# Side-chain changes in a nanobody against a Holdemanella kinase family protein

The site on this target, a nucleoside/nucleotide kinase family protein from Holdemanella, posed a problem of mixed chemistry. Across its helices, strands and loops, nonpolar side chains that favor burial lay beside polar groups that are costly to strip of water. Every structure and effect described here came from computational prediction, and none was measured.

Target sequence: MKMMNKFIVNGNEVNAYYSSNDINDVLIPLLKRWIHIYETKKKRVIVYLAACPGSGKSTLALFLEELFKSLNASCTFQTIGMDGFHFYNDYLKKHDLLNEKGSRNTFDVEKLKSYILKTKEEDCFWPIYSRMVHNPIENQVYIQSDIVLIEGNYLLSKDAPWNELLPLCDDSVFLNVDPSILKERLIKRKSLSIGLDKAIHFYEQSDSKNIQYVLNSKQCPNIEIELSTR

Starting nanobody: QVQLVETGGGSVQAGDSLTLSCAASERNAFSIEAGWYRQVPGKEREPVAALAWSGDITNYADSVEGRFTISRDNAKNTMYLRMSSLKPEDTAVYYCAAAKLRSSLFQSLYWGQGTQVTVSS

Predicted structure:
């Protein structure tokens, strides 16, 4: 059974499809695995979901929240992204990083690390990234669930300072997507705002470099998954 | 469901000022951020000004910076766009929009009906 969900991401409607095989053979087993880790640990479980840009990791995270409800588990599950940990634009301008926004160097990893450490022990608020003011907004999402999935491109990076994050999770997942599919999705998405020619140029100057970095720097996750694409 | 109602549009002369208001049907309609967009017939809706509620962070389109000011009144559950030094190219339908968190990773945008601003030379 395929499930289709409509989402608004960056002002654009996005549809998601997951096959019955993906749901039954991959996604439900992942959720049950994390439930078991929680039942054994008896403390909050932190899961990382990493992937290249354009892989649909945010959509998958939201689908996992919906799918979790169908399991009728006695524990709770929620997801959060790392985009709220971008440095503020004033900092990015000062360090000549504003044009690289989204790259590994534009995130406040020390802040992210401190929030993960706090989240392991207590309920707390996390920031989000605003698409309207193009900056982080503090204290927007309350983290209170037994199992917390954190999604982000660079969570498995071997390079400092990102390399300090992997030891903090209880489980780690990498979502593999063929780079040709990533290229198609990213160009299509960007072309909606700046046109096809500029979108191709942006991909070559930014997205492709970030994809290569993620693939070349990732440490070995506990689980690698590949889902059927539409 | 959140309802947003714009008022204050009209016809003015170049150089005049005008203030748009956006009233929300729910107290938490402006819980994250809100903004103003505008649309000229035959073109895409474009951002004009935005305000994040936490920390009063603003963002303005280059074409309006220094002339337009976005603000809020939490007691009245209302957002404003003060437009000064209006130019004919500011002529458009102005829409207010608000973001509401649906989940940790998903925000819904809510739109008003729009209000016409016409600036004559």
């Amino acid at each position: 059974m395929k499930m289709m969900n409509k989402f608004i991401v960056n002002g654009n409607e996005v549809n998601a499809y997951y096959s019955s095989n993906d749901i039954n053979d991959v996604l439900i087993p992942l959720l049950k695995r994390w439930i078991h880790i929680y039942e054994t640990k008896k403390k909050r479980v932190i899961v990382y979901l990493a992937a290249c840009p354009g892989s649909g990791k945010s959509t998958l995270a939201l689908f996992l929240e919906e799918l979790f409800k169908s399991l009728n588990a006695s524990c709770t599950f929620q997801t959060i992204g790392m985009d709220g940990f971008h440095f503020y634009n004033d900092y990015l301008k000062k360090h000549d990083l504003l044009n690289e926004k989204g790259s590994r160097n534009t995130f406040d990893v020390e802040k992210l690390k401190s929030y993960i450490l706090k989240t392991k022990e207590e309920d707390c608020f996390w920031p989000i990234y605003s698409r309207m003011v193009h900056n982080p907004i503090e204290n927007q999402v309350y983290i209170q669930s037994d199992i917390v999935l954190i999604e982000g491109n660079y969570l498995l990076s071997k390079d400092a300072p990102w390399n300090e994050l992997l030891p903090l999770c209880d489980d780690s997942v990498f979502l593999n997507v063929d780079p040709s599919i990533l290229k198609e999705r990213l160009i299509k998405r960007k072309s909606l705002s700046i046109g096809l020619d500029k979108a191709i140029h942006f991909y070559e100057q930014s997205d492709s470099k970030n994809i290569q970095y993620v693939l070349n720097s990732k440490q070995c996750p506990n689980i690698e998954i590949e889902l059927s694409t539409r | 469901q959140v309802q947003l109602v714009e008022t204050g549009g009209g016809s003015v002369q170049a150089g005049d000022s005008l203030t748009l208001s956006c009233a929300a049907s729910e107290r938490n309609a402006f819980s994250i951020e809100a903004g103003w967009y505008r649309q000229v017939p035959g073109k895409e809706r474009e951002p004009v000004a935005a305000l994040a509620w936490s920390g009063d962070i603003t963002n303005y389109a280059d074409s309006v910076e220094g002339r337009f000011t976005i603000s809020r009144d939490n007691a009245k559950n209302t957002m404003y766009l003060r437009m000064s030094s209006l130019k004919p190219e500011d002529t458009a339908v102005y829409y207010c929009a608000a973001a509401k968190l649906r989940s940790s990773l998903f925000q819904s945008l809510y739109w008003g009906q729009g209000t016409q601003v016409t600036v004559s030379s």

Numbering runs sequentially along each chain, not by an antibody scheme. Changed positions always belong to the binder, and the parent is the best design at the time.

## 1. Positions 50, 59 and 106

Changing A to F at position 50, N to L at position 59 and F to N at position 106 was predicted to weaken binding greatly. In the parent, CDR2 residues A50 and N59 rested on target M132 and V133, respectively, while F106 in CDR3 lay against target F7, I8 and L62. The mutant could not be placed reliably, leaving the responsible change unknown.

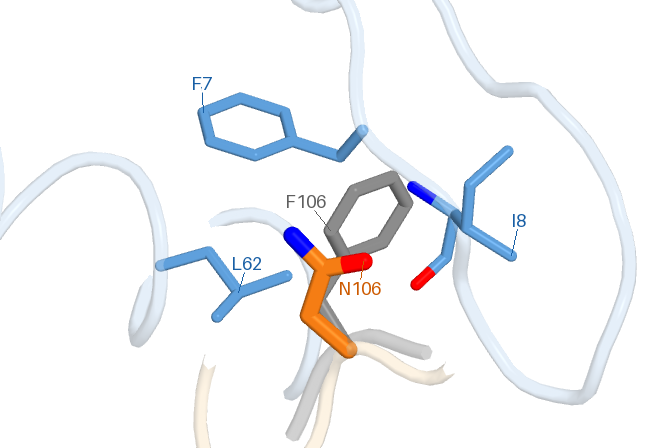
F to N at position 106 near target F7, I8 and L62, with the old side chain gray, the new one orange and target residues blue. In every panel, a dashed line is a polar contact in that particular model; the text counts only contacts that most of the models share.

## 2. Positions 32, 51 and 105

A mutant with I to F at position 32, L to M at position 51 and L to F at position 105 ranked about level with the parent and was not kept. In CDR3, F105 retained leucine's contacts with target L62 and I80 and added S58, A61, T79, G81 and E151. In CDR1, F32 settled against target I128, while CDR2 position 51 still only grazed target V133. Losses elsewhere, including a hydrogen bond from binder S104 to target T79, may have offset the broader packing.

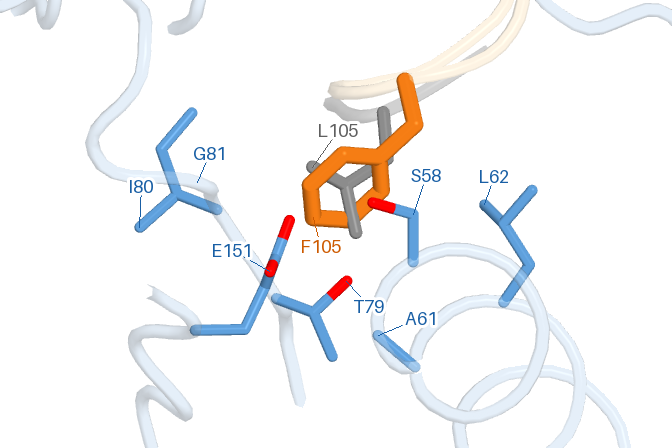
L to F at position 105, with target S58, A61, L62, T79, I80, G81 and E151.

## 3. Positions 57, 100 and 106

Predicted binding was essentially unchanged by I to L at position 57, K to R at position 100 and F to R at position 106, so the parent stayed. Residue 57 in CDR2 moved from target V133 to Y88, and residue 100 in CDR3 made no lasting contact in either form. Binder R106 traded nonpolar packing for a salt bridge to target E66, suggesting that the aromatic ring was replaceable.

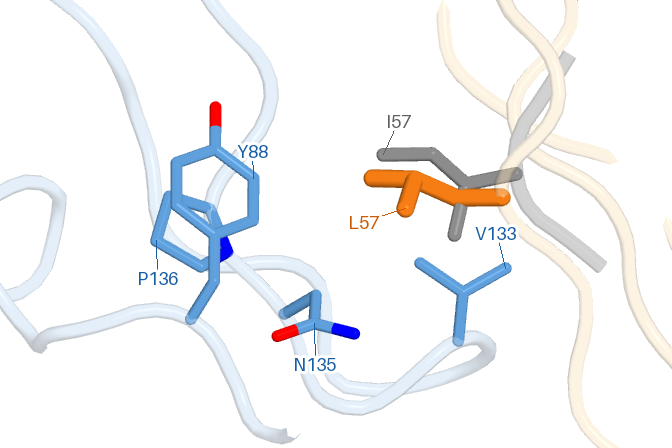
I to L at position 57, with target Y88, V133, N135 and P136.

## 4. Position 57

On its own, I to L at position 57 ranked better and was carried forward. Isoleucine had contacted target V133, whereas leucine lay against Y88 and N135. Leucine branches farther from the backbone, which may have suited that surface. By comparison, the other two changes in mutant 3 appeared jointly to have cancelled this benefit.

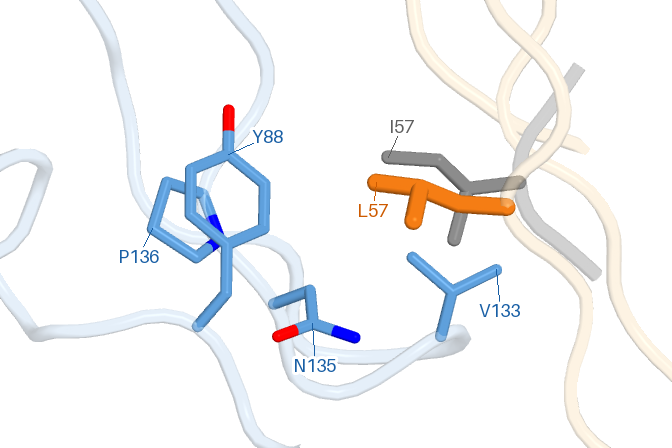
I to L at position 57, beside target Y88, V133, N135 and P136.

## 5. Positions 51, 52 and 57

Combining L to A at position 51, A to V at position 52 and L to V at position 57 made the modelled interaction much weaker. In the parent's CDR2, L51 skimmed target V133, A52 sat against target I137, and L57 met target Y88 and N135. No trustworthy complex emerged for the mutant. Crowding at 52, shorter reach at 57 and lost internal support at 51 were all plausible causes.

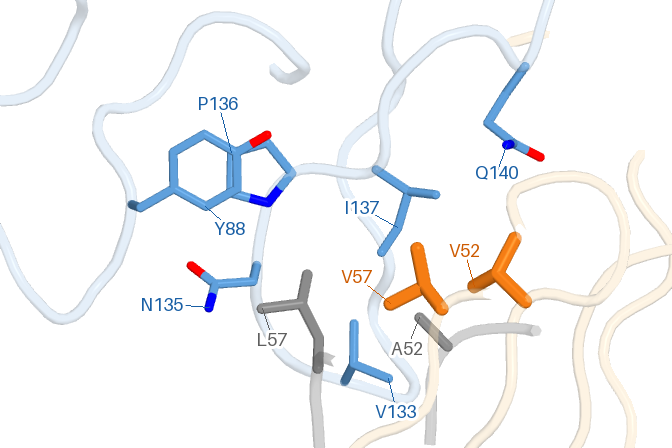
A to V at position 52 and L to V at position 57, with target Y88, V133, N135 and I137.

## 6. Positions 59, 101 and 104

With N to H at position 59, L to F at position 101 and S to N at position 104, the mutant severely underperformed in silico. The parent's S104, in CDR3, had hydrogen-bonded to target E65 and T79 and contacted I80 and V141. Binder L101 had brushed target Q140 and V141, and binder N59 had met target V133. All three replacements were larger, but without a dependable binding geometry, crowding remained a conjecture.

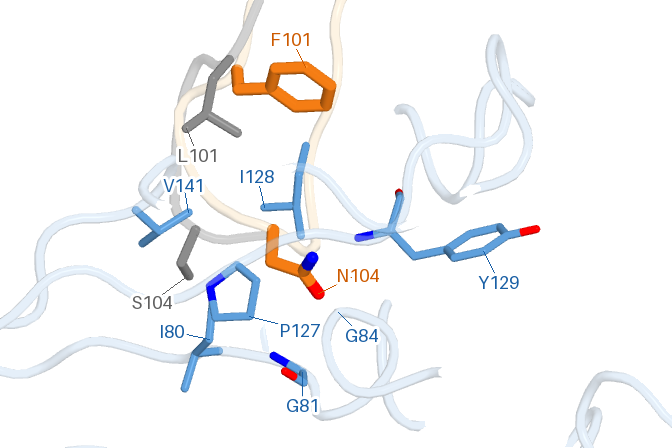
S to N at position 104 and L to F at position 101, with target I80, G81, I128, Y129 and V141.

## 7. Position 52

The single change A to I at position 52 ranked far worse. Alanine's methyl group had fitted against target I137, and the mutant had no reliable placement. Both side chains are nonpolar, so size and branching were the likely problem. Valine here may have hurt mutant 5 similarly.

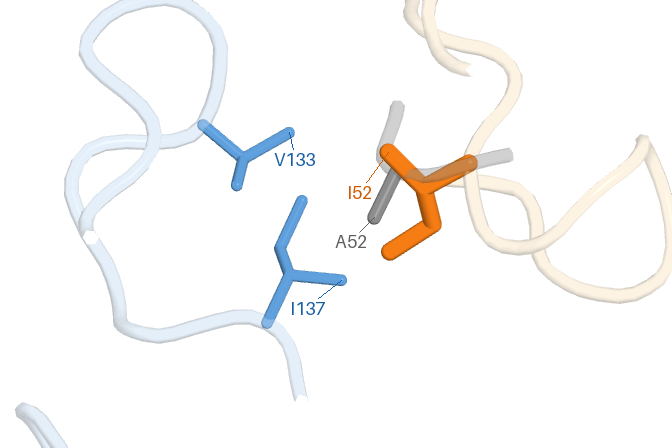
A to I at position 52, with target V133 and I137.

## 8. Positions 32 and 104

The mutant carrying I to V at position 32 and S to G at position 104 was predicted to bind better and became the parent. Residue 32 remained in marginal contact with target I128, I137 and Q140. Glycine gave up serine's hydrogen bonds and only grazed target T79, I80 and V141, so the contacts did not explain the gain. Its backbone freedom may have eased the fit of CDR3, although neither change was tested alone.

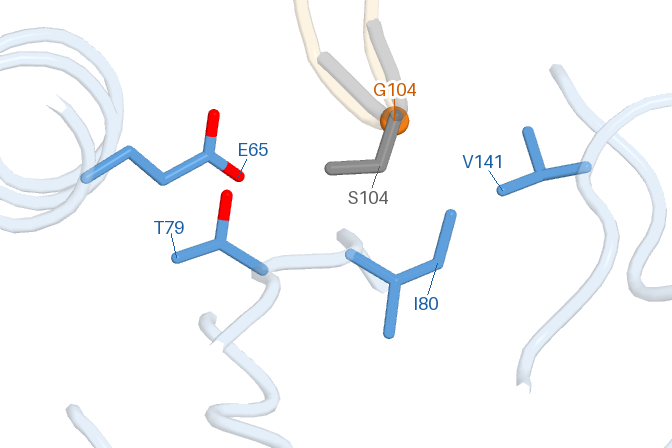
S to G at position 104, with target E65, T79, I80 and V141.

## 9. Positions 54, 107 and 108

Together, S to N at position 54, Q to E at position 107 and S to K at position 108 were predicted to weaken binding sharply. In CDR2, S54 had lightly touched target I137, E138 and Q140. In CDR3, Q107 had skimmed target I8, I128 and Y129, and S108 had no consistent partner. These sparse contacts did not account for the loss, and the mutant's position on the target was uncertain.

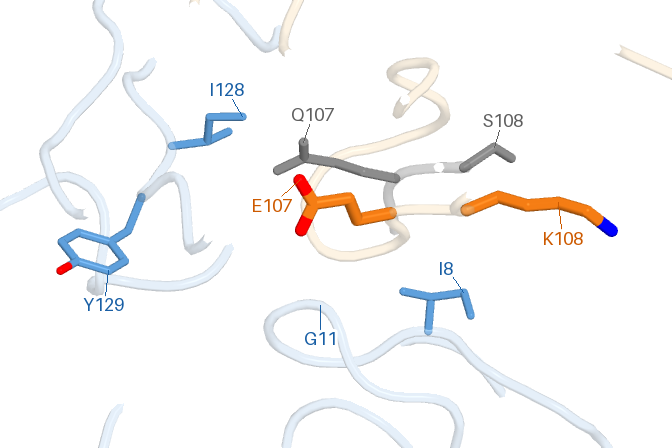
Q to E at position 107 and S to K at position 108, with target I8, G11, I128 and Y129.

## 10. Positions 51, 58 and 104

Changing L to I at position 51, T to S at position 58 and G to Q at position 104 gave a mutant that ranked much worse. Both CDR2 residues stayed at the fringe of target V133. Glutamine gained packing against target Q78, T79 and V141, but binder N59 lost its hydrogen bond to the backbone of target M132. A larger residue at 104 may have shifted the binder, consistent with mutant 6, though neither mutant isolated it.

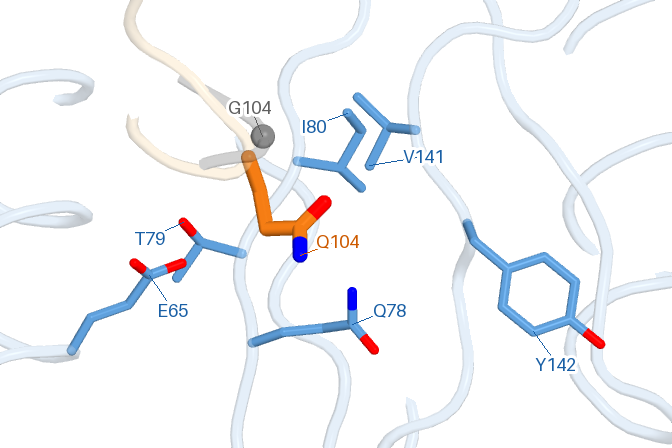
G to Q at position 104, with target E65, Q78, T79, I80 and V141.

## 11. Positions 54 and 101

After S to D at position 54 and L to S at position 101, the modelled interaction became far weaker. Leucine had packed against target Q140 and V141, whereas neither new residue held a steady contact. Despite some new packing elsewhere, binder E33 lost hydrogen bonds to the backbone of target R131 and M132. Either the missing leucine or an added negative charge near target E138 could have been responsible.

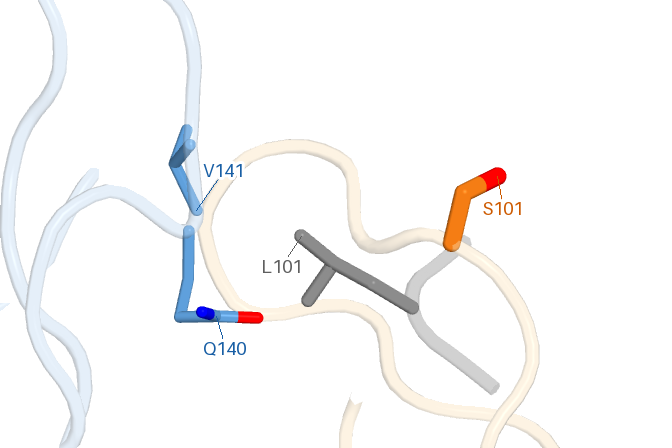
L to S at position 101, with target Q140 and V141.

## 12. Positions 33, 34 and 106

A mutant with E to A at position 33, A to M at position 34 and F to A at position 106 outperformed the parent in silico and replaced it. In CDR1, E33 had hydrogen-bonded to target S130 and the backbone of R131, M132 and V133. Alanine kept only packing on target M132, which residue 34 still merely brushed. Residue 106 retained target L62 but lost I8.

Elsewhere, binder V32 gained packing on target Q140 and binder Q107 bonded to the backbone of target Y129, while binder N59 lost its bond to target M132. Avoiding the burial of a charged glutamate may have outweighed the lost bonds, but the three changes could not be credited separately.

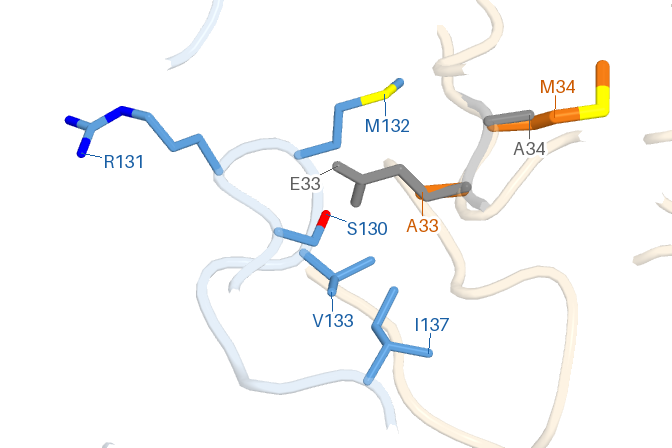
E to A at position 33 and A to M at position 34, with target S130, R131, M132, V133 and I137.

## 13. Position 101

With L to W at position 101, the nanobody was predicted to bind far worse. Tryptophan kept target V141 but exchanged Q140 for I128. Binder L105 gained contact with target S58, while binder Q107 lost its hydrogen bond to target Y129. The bulky indole probably displaced CDR3 from an arrangement that leucine allowed.

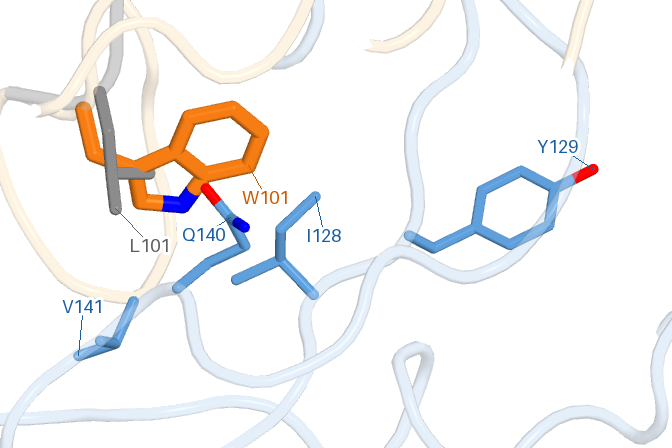
L to W at position 101, with target I128, Y129, Q140 and V141.

## 14. Position 32

Changing V to L at position 32 left the ranking about the same, and valine was retained. Leucine reached target I128 and I137 in addition to Q140. As in mutant 2, wider contact brought no evident advantage.

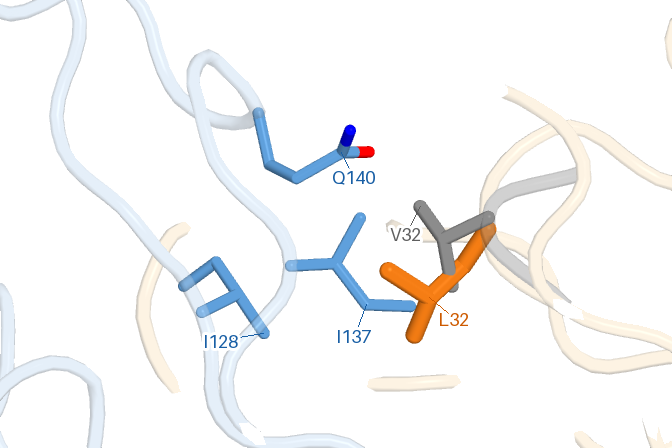
V to L at position 32, with target I128, I137 and Q140.

## The final design and what the target favored

Mutant 12 was the best overall, ranking far better than the start, with a confidently predicted interface. It combined the changes from mutants 4, 8 and 12, giving binder V32, A33, M34, L57, G104 and A106.

Final sequence: QVQLVETGGGSVQAGDSLTLSCAASERNAFSVAMGWYRQVPGKEREPVAALAWSGDLTNYADSVEGRFTISRDNAKNTMYLRMSSLKPEDTAVYYCAAAKLRSGLAQSLYWGQGTQVTVSS

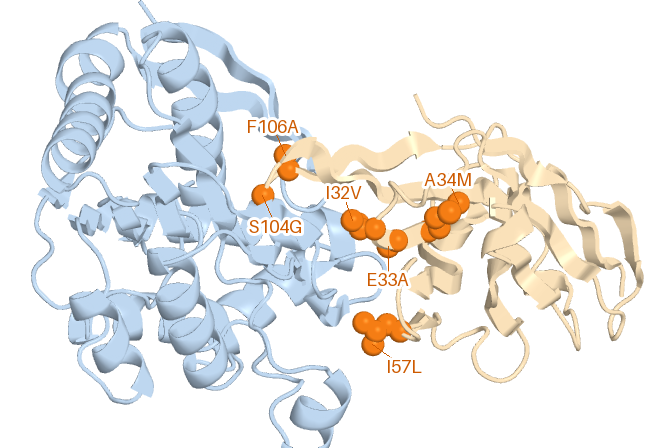
The final complex, with the target pale blue, the binder pale orange and side chains that differ from the start as orange spheres.

The predictions favored an interface built mostly from small and medium aliphatic side chains. Alanines at binder positions 33 and 50 met target M132, and another at 52 met target I137. Leucine suited position 57, against target Y88 and N135, and position 101, against target Q140 and V141. Leucine also sufficed at 105, against target L62, I80 and E151, as did alanine at 106, against target L62. Two amides completed the interface, with binder N59 resting on target V133 and binder Q107 hydrogen-bonding to the backbone of target Y129. Position 32 tolerated several nonpolar residues.

The clearest things to avoid were branched bulk at 52 and tryptophan at 101, each tested alone. Combined changes argued more tentatively for glycine over larger amides at 104, and against serine or phenylalanine at 101. Overall, the predictions favored side chains sized to the available space over those that simply added contacts or hydrogen bonds.